The target is a protein from the fungal family Aspergillaceae, annotated as a Tat pathway signal sequence; the chain shown may be one domain of it. Its site combines an arginine-rich helical stretch near the N-terminus with a second helix that runs into a glycine-containing loop.

Target sequence: MNRRCLRRQSFYSPALDEIDSTYHLVRFNSSVGYRTPFGGRPSPEVDAAWGTLDHVNVRSISAEQVVRNGGSLDDVRLPEEMGGGYMASDMYTHQLHCLNFLRKATYPEYYASSHGFTDAPHVVRLHMDHCIELLRQSLMCQGDVGLYTFQWLEEYPGPYPRFSTWHKCRNQASIAAWIEQGAIHTPPDYPWPRVPGSVVFPVPDAD

The starting design is an 81-residue helical minibinder: MKTQEEKREDLRDDADEYLELMKRGDISPKSAILFFYLLENPDSKAADEFADKLNKLSQEQVEELLKKAEGMTAEEMEEAA

Structure prediction before any mutation:
């Protein structure tokens, strides 16, 4: 797969110069009833599986990267002790984080004391609505026009959809490696000090 | 590792899209100036240093610089900042 083709189909990201630019043939396995380590009733094992995917990291990006990304030079900067530059995170991991948050929301009793669910109920609702909207926009932006077909199954009276479908995917291992390579690791509860002279904006809902 | 010419070509490929964002008012004046700087000098370290200079300017100074930036060399922008 041509790297120029990848760039033409993607908004700017420094990842586009660093990840494997080839696409790989992948068969999904998402049929109803398929046992997956990411699904089913909640358990420490399911949470561990999701924990390999949904940890949002901070990375440092340059002023060039900020402006090419369409961001502002008034955006948050990292303190020198963290290497300076501008604070950024990738949408790939954030989308997985949002999907996992929504999964947990379907089991409210099990996750009642978990991070993000101990806030006031209206705050938890706002977080869920954010996740739904972000994923809706992302799915529509991706525009997956792949087809799935149907099969006749014993004991199922209508056509049954077959979700073991073929896709061409970016190299997911290469993406994960790029995310980890740039990840800034902090102690728990690191306060992220405000760099002196930073622009501070009003809260959007303060009107 | 990309050469300066390769970086310049990548920026030129993105330039029409970026200029469209600017026309819509979606890009801050400082960000626009830095993009023009990068078209002339595609050195990310130099761009970081120039961004530090831009961040010290008043809003009015930034807007005045933006009016002229498209026609300037990187050295001229550095001296004007």
């Amino acid at each position: 797969m041509n790297r120029r083709c990848l760039r033409r189909q993607s908004f700017y990201s420094p990842a586009l110069d660093e990840i494997d630019s080839t696409y790989h043939l992948v068969r999904f396995n998402s049929s109803v009833g398929y046992r997956t380590p990411f699904g089913g009733r909640p358990s420490p094992e399911v949470d561990a599986a999701w924990g390999t995917l949904d940890h949002v990291n901070v990375r440092s990006i340059s002023a060039e990267q900020v402006v090419r990304n369409g961001g502002s030079l008034d955006d948050v900067r990292l303190p020198e002790e963290m290497g300076g530059g501008y604070m950024a995170s990738d949408m790939y991991t954030h989308q997985l984080h949002c999907l996992n948050f929504l999964r947990k929301a379907t089991y409210p009793e099990y996750y009642a004391s978990s991070h993000g669910f101990t806030d006031a109920p209206h705050v938890v609702r706002l977080h869920m609505d954010h996740c739904i909207e972000l994923l809706r926009q992302s799915l529509m932006c991706q525009g997956d026009v792949g087809l799935y077909t149907f099969q006749w199954l014993e004991e199922y009276p209508g056509p049954y959809p077959r979700f073991s479908t073929w896709h061409k995917c970016r190299n997911q291992a290469s993406i994960a490696a790029w995310i980890e390579q740039g990840a800034i690791h902090t102690p728990p509860d690191y306060p992220w000090p405000r760099v002196p002279g930073s622009v501070v904006f009003p809260v959007p809902d303060a009107d | 590792m990309k050469t300066q010419e390769e970086k310049r070509e990548d920026l030129r490929d993105d330039a029409d899209e970026y200029l469209e964002l600017m026309k819509r008012g979606d890009i801050s004046p400082k960000s626009a100036i830095l993009f023009f700087y990068l078209l002339e000098n595609p050195d990310s370290k130099a761009a970081d240093e120039f961004a530090d200079k831009l961040n010290k300017l008043s809003q009015e100074q930034v807007e005045e610089l933006l009016k002229k930036a498209e026609g300037m060399t990187a050295e001229e922008m550095e001296e004007a900042a």

The binder's first helix faces the target's Arg4, Arg7, Phe11 and Arg68. Its second and third helices lie against the target's surface between Ser62 and Asp74. All structures and effects on binding are computed, and none has been tested experimentally. Each variant is built on the current lead, initially the starting design, and compared with it.

## Variant 1: S31T

Ser31, in the binder's second helix, hydrogen-bonds to the backbone of the target's Gly71. Relative to the current lead, S31T is predicted to strongly disfavor complex formation. The binder can no longer be placed reliably. Threonine keeps the hydroxyl, so its extra methyl may crowd the target's loop or strain the helix.

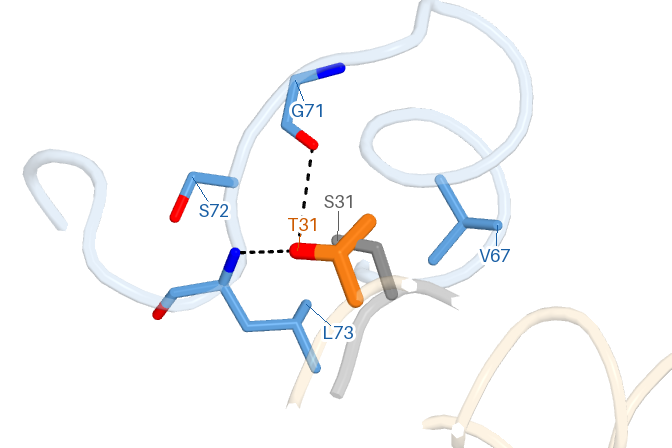
S31T near the target's Val67, Gly71, Ser72 and Leu73, with the old side chain gray, the new one orange and target residues blue. Each close-up shows one of several predicted models, with close polar atoms joined by dashes; the text goes by what most predictions agree on, which may be fewer bonds.

## Variant 2: S31L

S31L replaces the same serine, the binder's link to the target's Gly71, with a larger hydrophobic residue. Predicted affinity sinks far below the current lead's. No dependable binding arrangement emerges, perhaps because leucine both needs more room and lacks the hydroxyl.

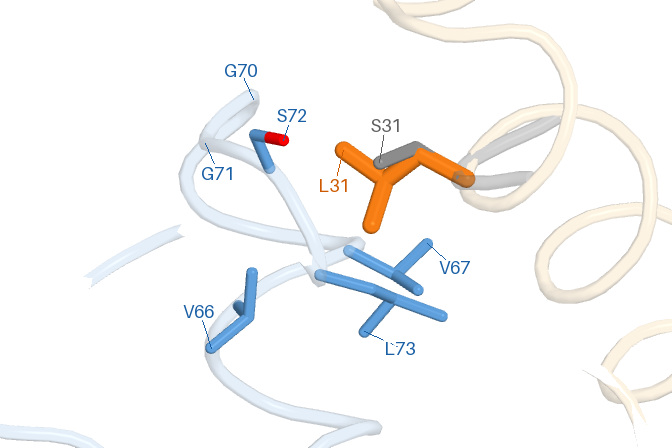
S31L beside the target's Val66, Val67 and Gly70 through Leu73.

## Variant 3: L38F

Leu38, further along the binder's second helix, rests against the target's Glu64. With L38F, the modeled association is much weaker than in the current lead. The binder's position becomes uncertain, and a rigid ring may simply not fit where leucine does.

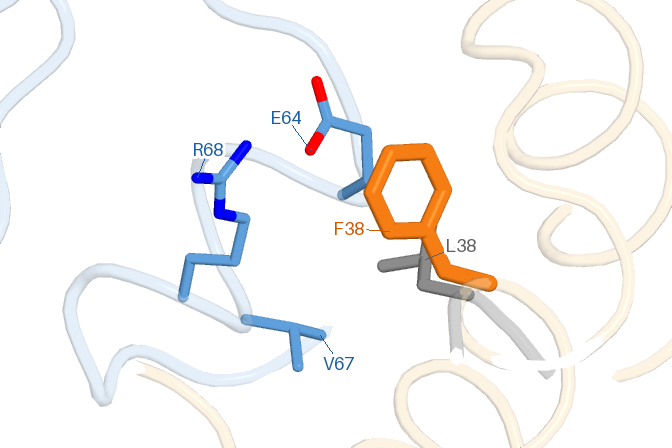
L38F with the target's Glu64, Val67 and Arg68.

## Variant 4: S31K

S31K trades the binder's hydroxyl at the target's Gly71 for a long, positive side chain. In models of the complex, this variant binds far less favorably than the current lead. Again there is no reliable placement. Three chemically different replacements, all larger than serine, suggest a tight space. Ser31 stays.

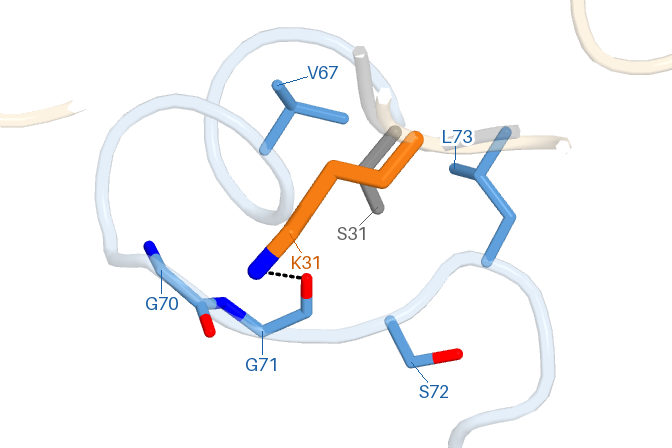
S31K near the target's Val67 and Gly70 through Leu73.

## Variant 5: K30W

Lys30, in the binder's second helix, lies against the target's Leu73 and forms a salt bridge with its Asp74. K30W is expected to make binding much worse. The models settle on no clear arrangement. Tryptophan could offer leucine a hydrophobic surface, but its bulk and the loss of the charge pair probably outweigh that.

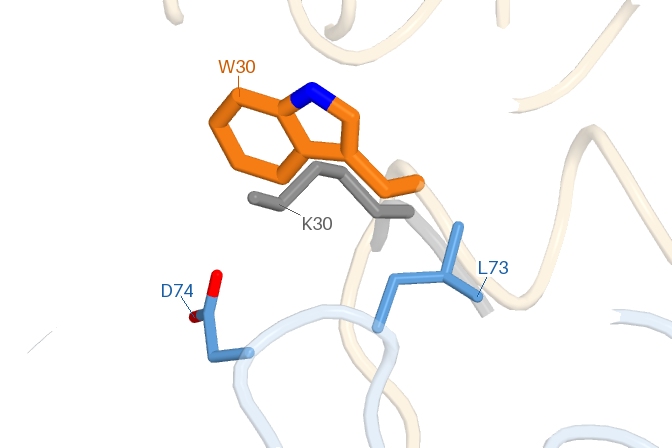
K30W beside the target's Leu73 and Asp74.

## Variant 6: D48S/D52Y

In the binder's third helix, Asp48 hydrogen-bonds to the backbone of the target's Ala63, while Asp52 has no steady partner. Together, D48S/D52Y seems to greatly disfavor the modeled complex. Ser48 only grazes the target's Ser62 and Ala63, and Tyr52 finds no lasting contact. The lost hydrogen bond is a plausible cause, although the mutations cannot be separated.

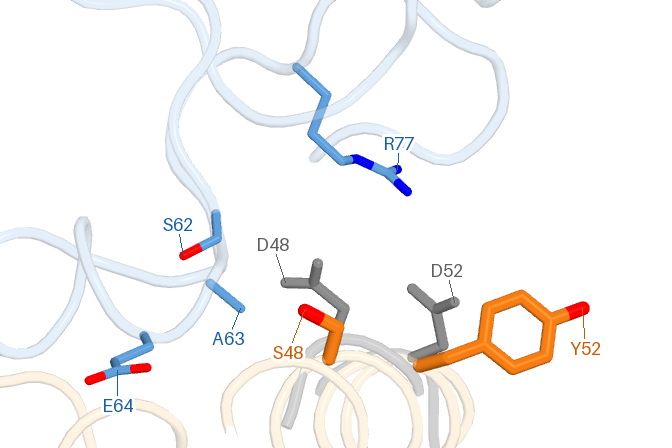
D48S/D52Y with the target's Ser62, Ala63, Glu64 and Arg77.

## Variant 7: D52R

D52R reverses the charge of the binder's Asp52, which makes no consistent target contact. Predicted affinity stays about level with the current lead's. Arginine finds no steady partner either, which likely explains the indifference, though the binder's Asp13 loses its salt bridge to the target's Arg4. The mutation is not kept.

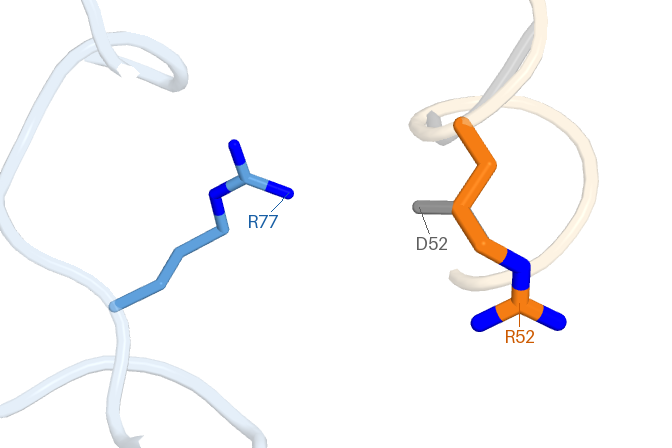
D52R and the target's Arg77.

## Variant 8: S28N

Ser28, in the loop before the binder's second helix, just brushes the target's Ser72. With S28N, the computed interaction is stronger than in the current lead. Asn28 sits against the target's Ser72 and hydrogen-bonds to both it and Asp74, so the longer amide apparently spans a gap that serine cannot. The binder's Lys7 also gains contact and a salt bridge with the target's Glu64. This variant becomes the current lead.

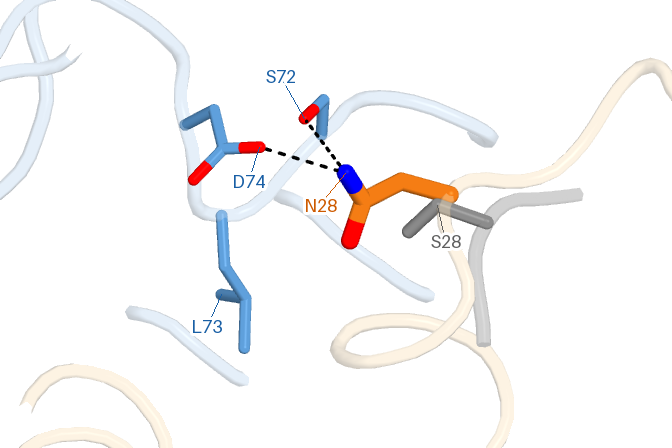
S28N beside the target's Ser72, Leu73 and Asp74.

## Variant 9: D48L

D48L puts a hydrophobic residue in place of the binder's aspartate that bonds to the target's Ala63 backbone. The modeled variant binds far less favorably than the current lead. It has no trustworthy placement. Leucine is close to aspartate in shape but cannot accept a hydrogen bond, which points to the polar contact as important.

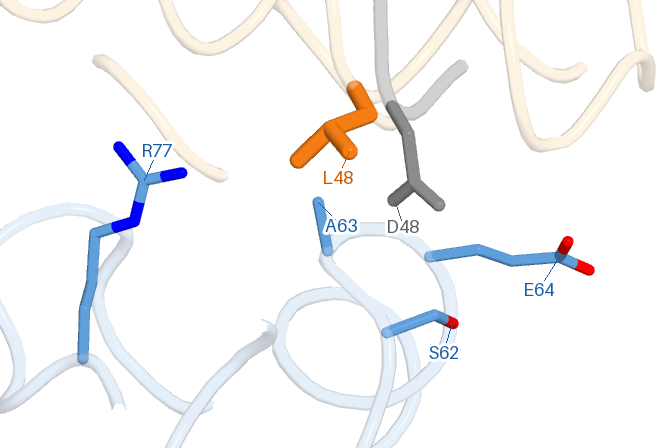
D48L with the target's Ser62, Ala63, Glu64 and Arg77.

## Variant 10: E17N/N55Y

Glu17, in the binder's first helix, leans on the target's Phe11. Asn55, in the third, lightly touches the target's Leu73, Arg77 and Tyr86. E17N/N55Y is predicted to make binding worse. Asn17 still meets Phe11, while Tyr55 contacts the target's Leu73 and Arg77 and hydrogen-bonds to Tyr86 and the Leu73 backbone. The binder's Lys7, however, disengages from the target's Glu64. Local gains may come at a cost elsewhere, but neither mutation can be singled out, and both are dropped.

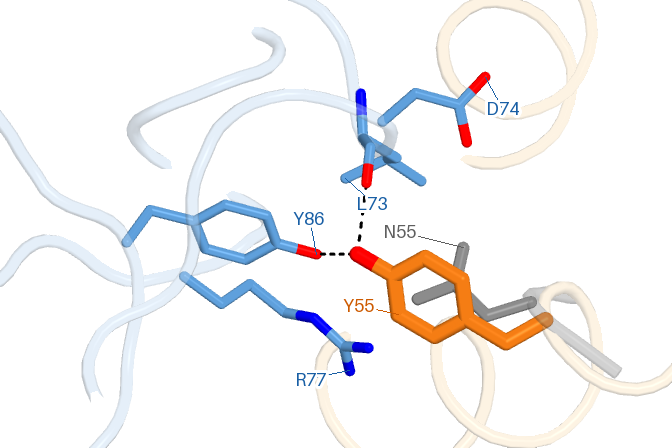
N55Y among the target's Leu73, Asp74, Arg77 and Tyr86.

## Variant 11: E17Y

E17Y places an aromatic ring where the binder's glutamate touches the target's Phe11. Relative to the current lead, it strongly disfavors the predicted complex. Tyr17 keeps the contact, but the binder's Lys7 and Asp14 lose salt bridges to the target's Glu64 and Arg7, respectively. Both replacements at position 17 remove a negative charge, which may matter near this arginine-rich surface.

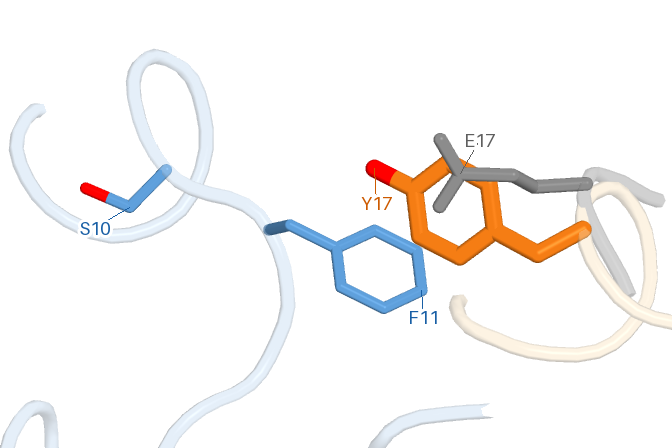
E17Y next to the target's Ser10 and Phe11.

## Variant 12: N28D/K30L

The binder's Asn28 bonds to the target's Ser72 and Asp74, and its Lys30 meets the target's Leu73 and Asp74. With N28D/K30L, expected affinity falls far below the current lead's. No convincing arrangement remains. The pair puts a negative charge near Asp74 while removing a positive one, so repulsion is plausible, though each mutation's share is unknown.

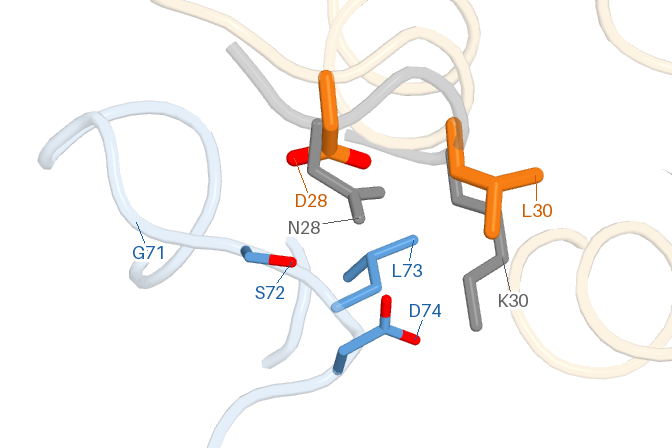
N28D/K30L along the target's Gly71, Ser72, Leu73 and Asp74.

## Variant 13: F35V

Phe35, in the binder's second helix, makes only glancing contact with the target's Val67. With F35V, the modeled association is much weaker than in the current lead. Val35 engages Val67 more fully, and the binder's Tyr18 and Asn55 gain contacts with the target's Gly70 and Tyr86. Meanwhile, the binder's Lys2 loses its close contact with the target's Asp17, and Lys7 leaves Glu64. These scattered shifts suggest that the ring supports the binder's own helical arrangement.

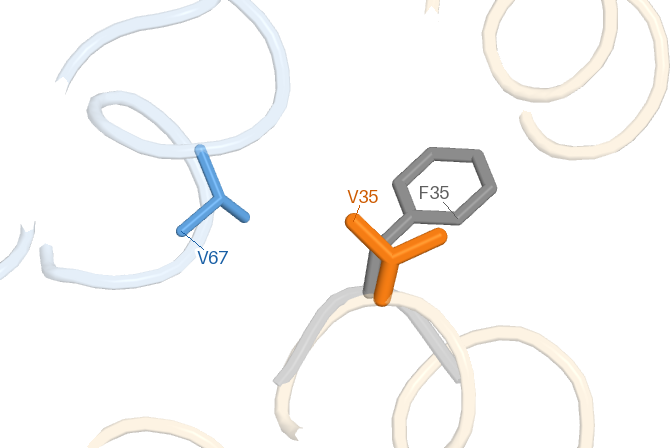
F35V and the target's Val67.

## Variant 14: D10E/D48E

Asp10, in the binder's first helix, forms a salt bridge with the target's Arg7 and sits near the like-charged Asp17. The binder's Asp48 bonds to the target's Ala63 backbone. In the models, D10E/D48E binds more favorably than the current lead. Glu10 bridges the target's Arg7 and Arg68, though it remains near Asp17, and Glu48 keeps its hydrogen bond while also resting against Ala63. The binder's Lys2 and Lys7 lose some close contact. Extra reach with unchanged charge probably helps, but the credit belongs to the pair, which becomes the current lead.

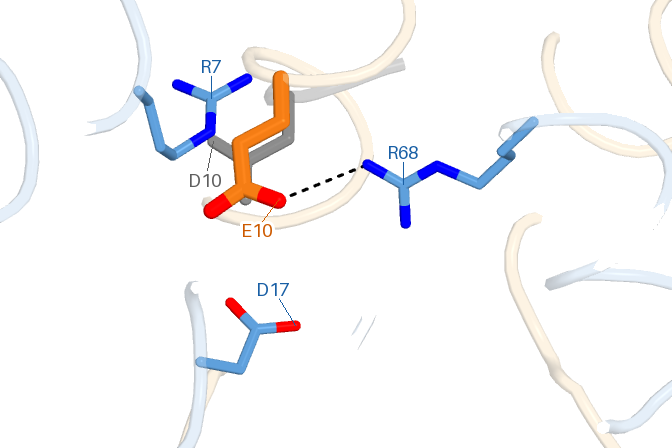
D10E with the target's Arg7, Asp17 and Arg68.

## Variant 15: F35Y

F35Y adds a hydroxyl to the binder's ring that skims the target's Val67. It is predicted to leave binding about the same. Tyr35 only brushes the target's Val67 and Arg68, and the binder's Lys7 regains close contact with the target's Glu64. Set beside the valine result, this suggests that the ring matters and the hydroxyl adds little. Phe35 stays.

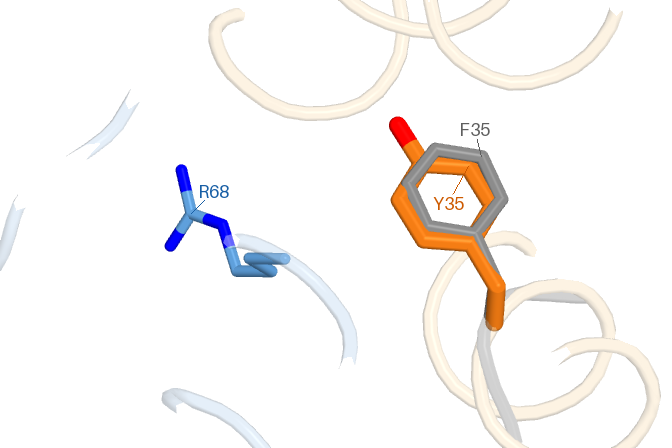
F35Y near the target's Arg68.

## Variant 16: L21M

Leu21, in the binder's first helix, lies against the target's Phe11. L21M appears to favor the modeled complex relative to the current lead. Met21 keeps that contact, and the binder's Lys7 settles back against the target's Glu64. Flexible, sulfur-containing methionine may fit the ring better, although the contacts alone do not explain the gain. This variant becomes the current lead.

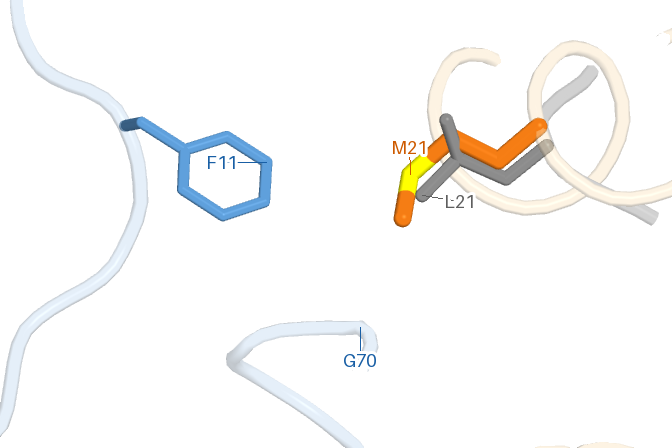
L21M beside the target's Phe11 and Gly70.

## Variant 17: K2Y/A51L

Lys2, in the binder's N-terminal loop, forms a salt bridge with the target's Asp17. Ala51, in the third helix, has slight contact with the target's Ala63 and Leu73. With K2Y/A51L, predicted affinity drops below the current lead's. Tyr2 only grazes the target's Asp17 and Arg68. Leu51 meets the target's Leu73, as the binder's Ser31 now does, but Lys30 loses that contact and Ser31 loses the target's Val67. Either the missing salt bridge or this reshuffling could be responsible, and neither mutation is kept.

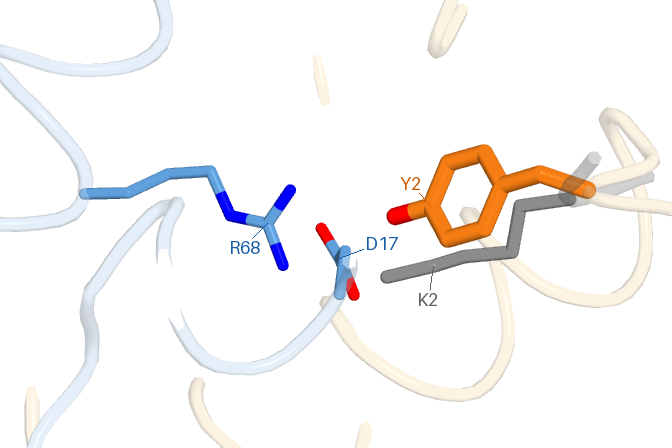
K2Y with the target's Asp17 and Arg68.

## What the target wants

The best design is variant 16, carrying D10E/L21M/S28N/D48E. It is predicted to bind far better than the starting design, and its interface is modeled with confidence.

Final sequence: MKTQEEKREELRDDADEYLEMMKRGDINPKSAILFFYLLENPDSKAAEEFADKLNKLSQEQVEELLKKAEGMTAEEMEEAA

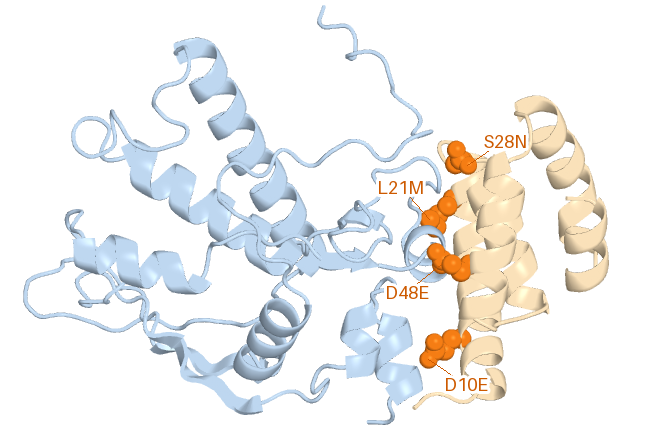
The final complex, with the target pale blue, the binder pale orange and side chains that differ from the start as orange spheres.

The predictions favor an acidic first helix, with the binder's Glu9, Glu10, Asp13 and Asp14 facing the target's Arg4, Arg7, Arg8 and Arg68. The binder's lysines at 2, 7 and 30 complement the target's Asp17, Glu64 and Asp74. Hydrophobic contact comes from the binder's Met21 against the target's Phe11, Leu34 against Ala63, Val67 and Leu73, and Leu38 against Glu64.

The models also favor closely fitted polar groups on the binder: an amide at 28 for the target's Ser72 and Asp74, serine at 31 for the loop backbone, and a carboxylate at 48 for the Ala63 backbone. An aromatic ring at binder position 35 seems worth keeping despite its slight target contact.

On the binder, the predictions argue against enlarging Ser31, putting a ring at 38, shrinking Phe35 to valine, or removing the charge at 17, 30 or 48. They also discourage judging a mutation by its new contacts alone, since these can accompany losses elsewhere in the interface.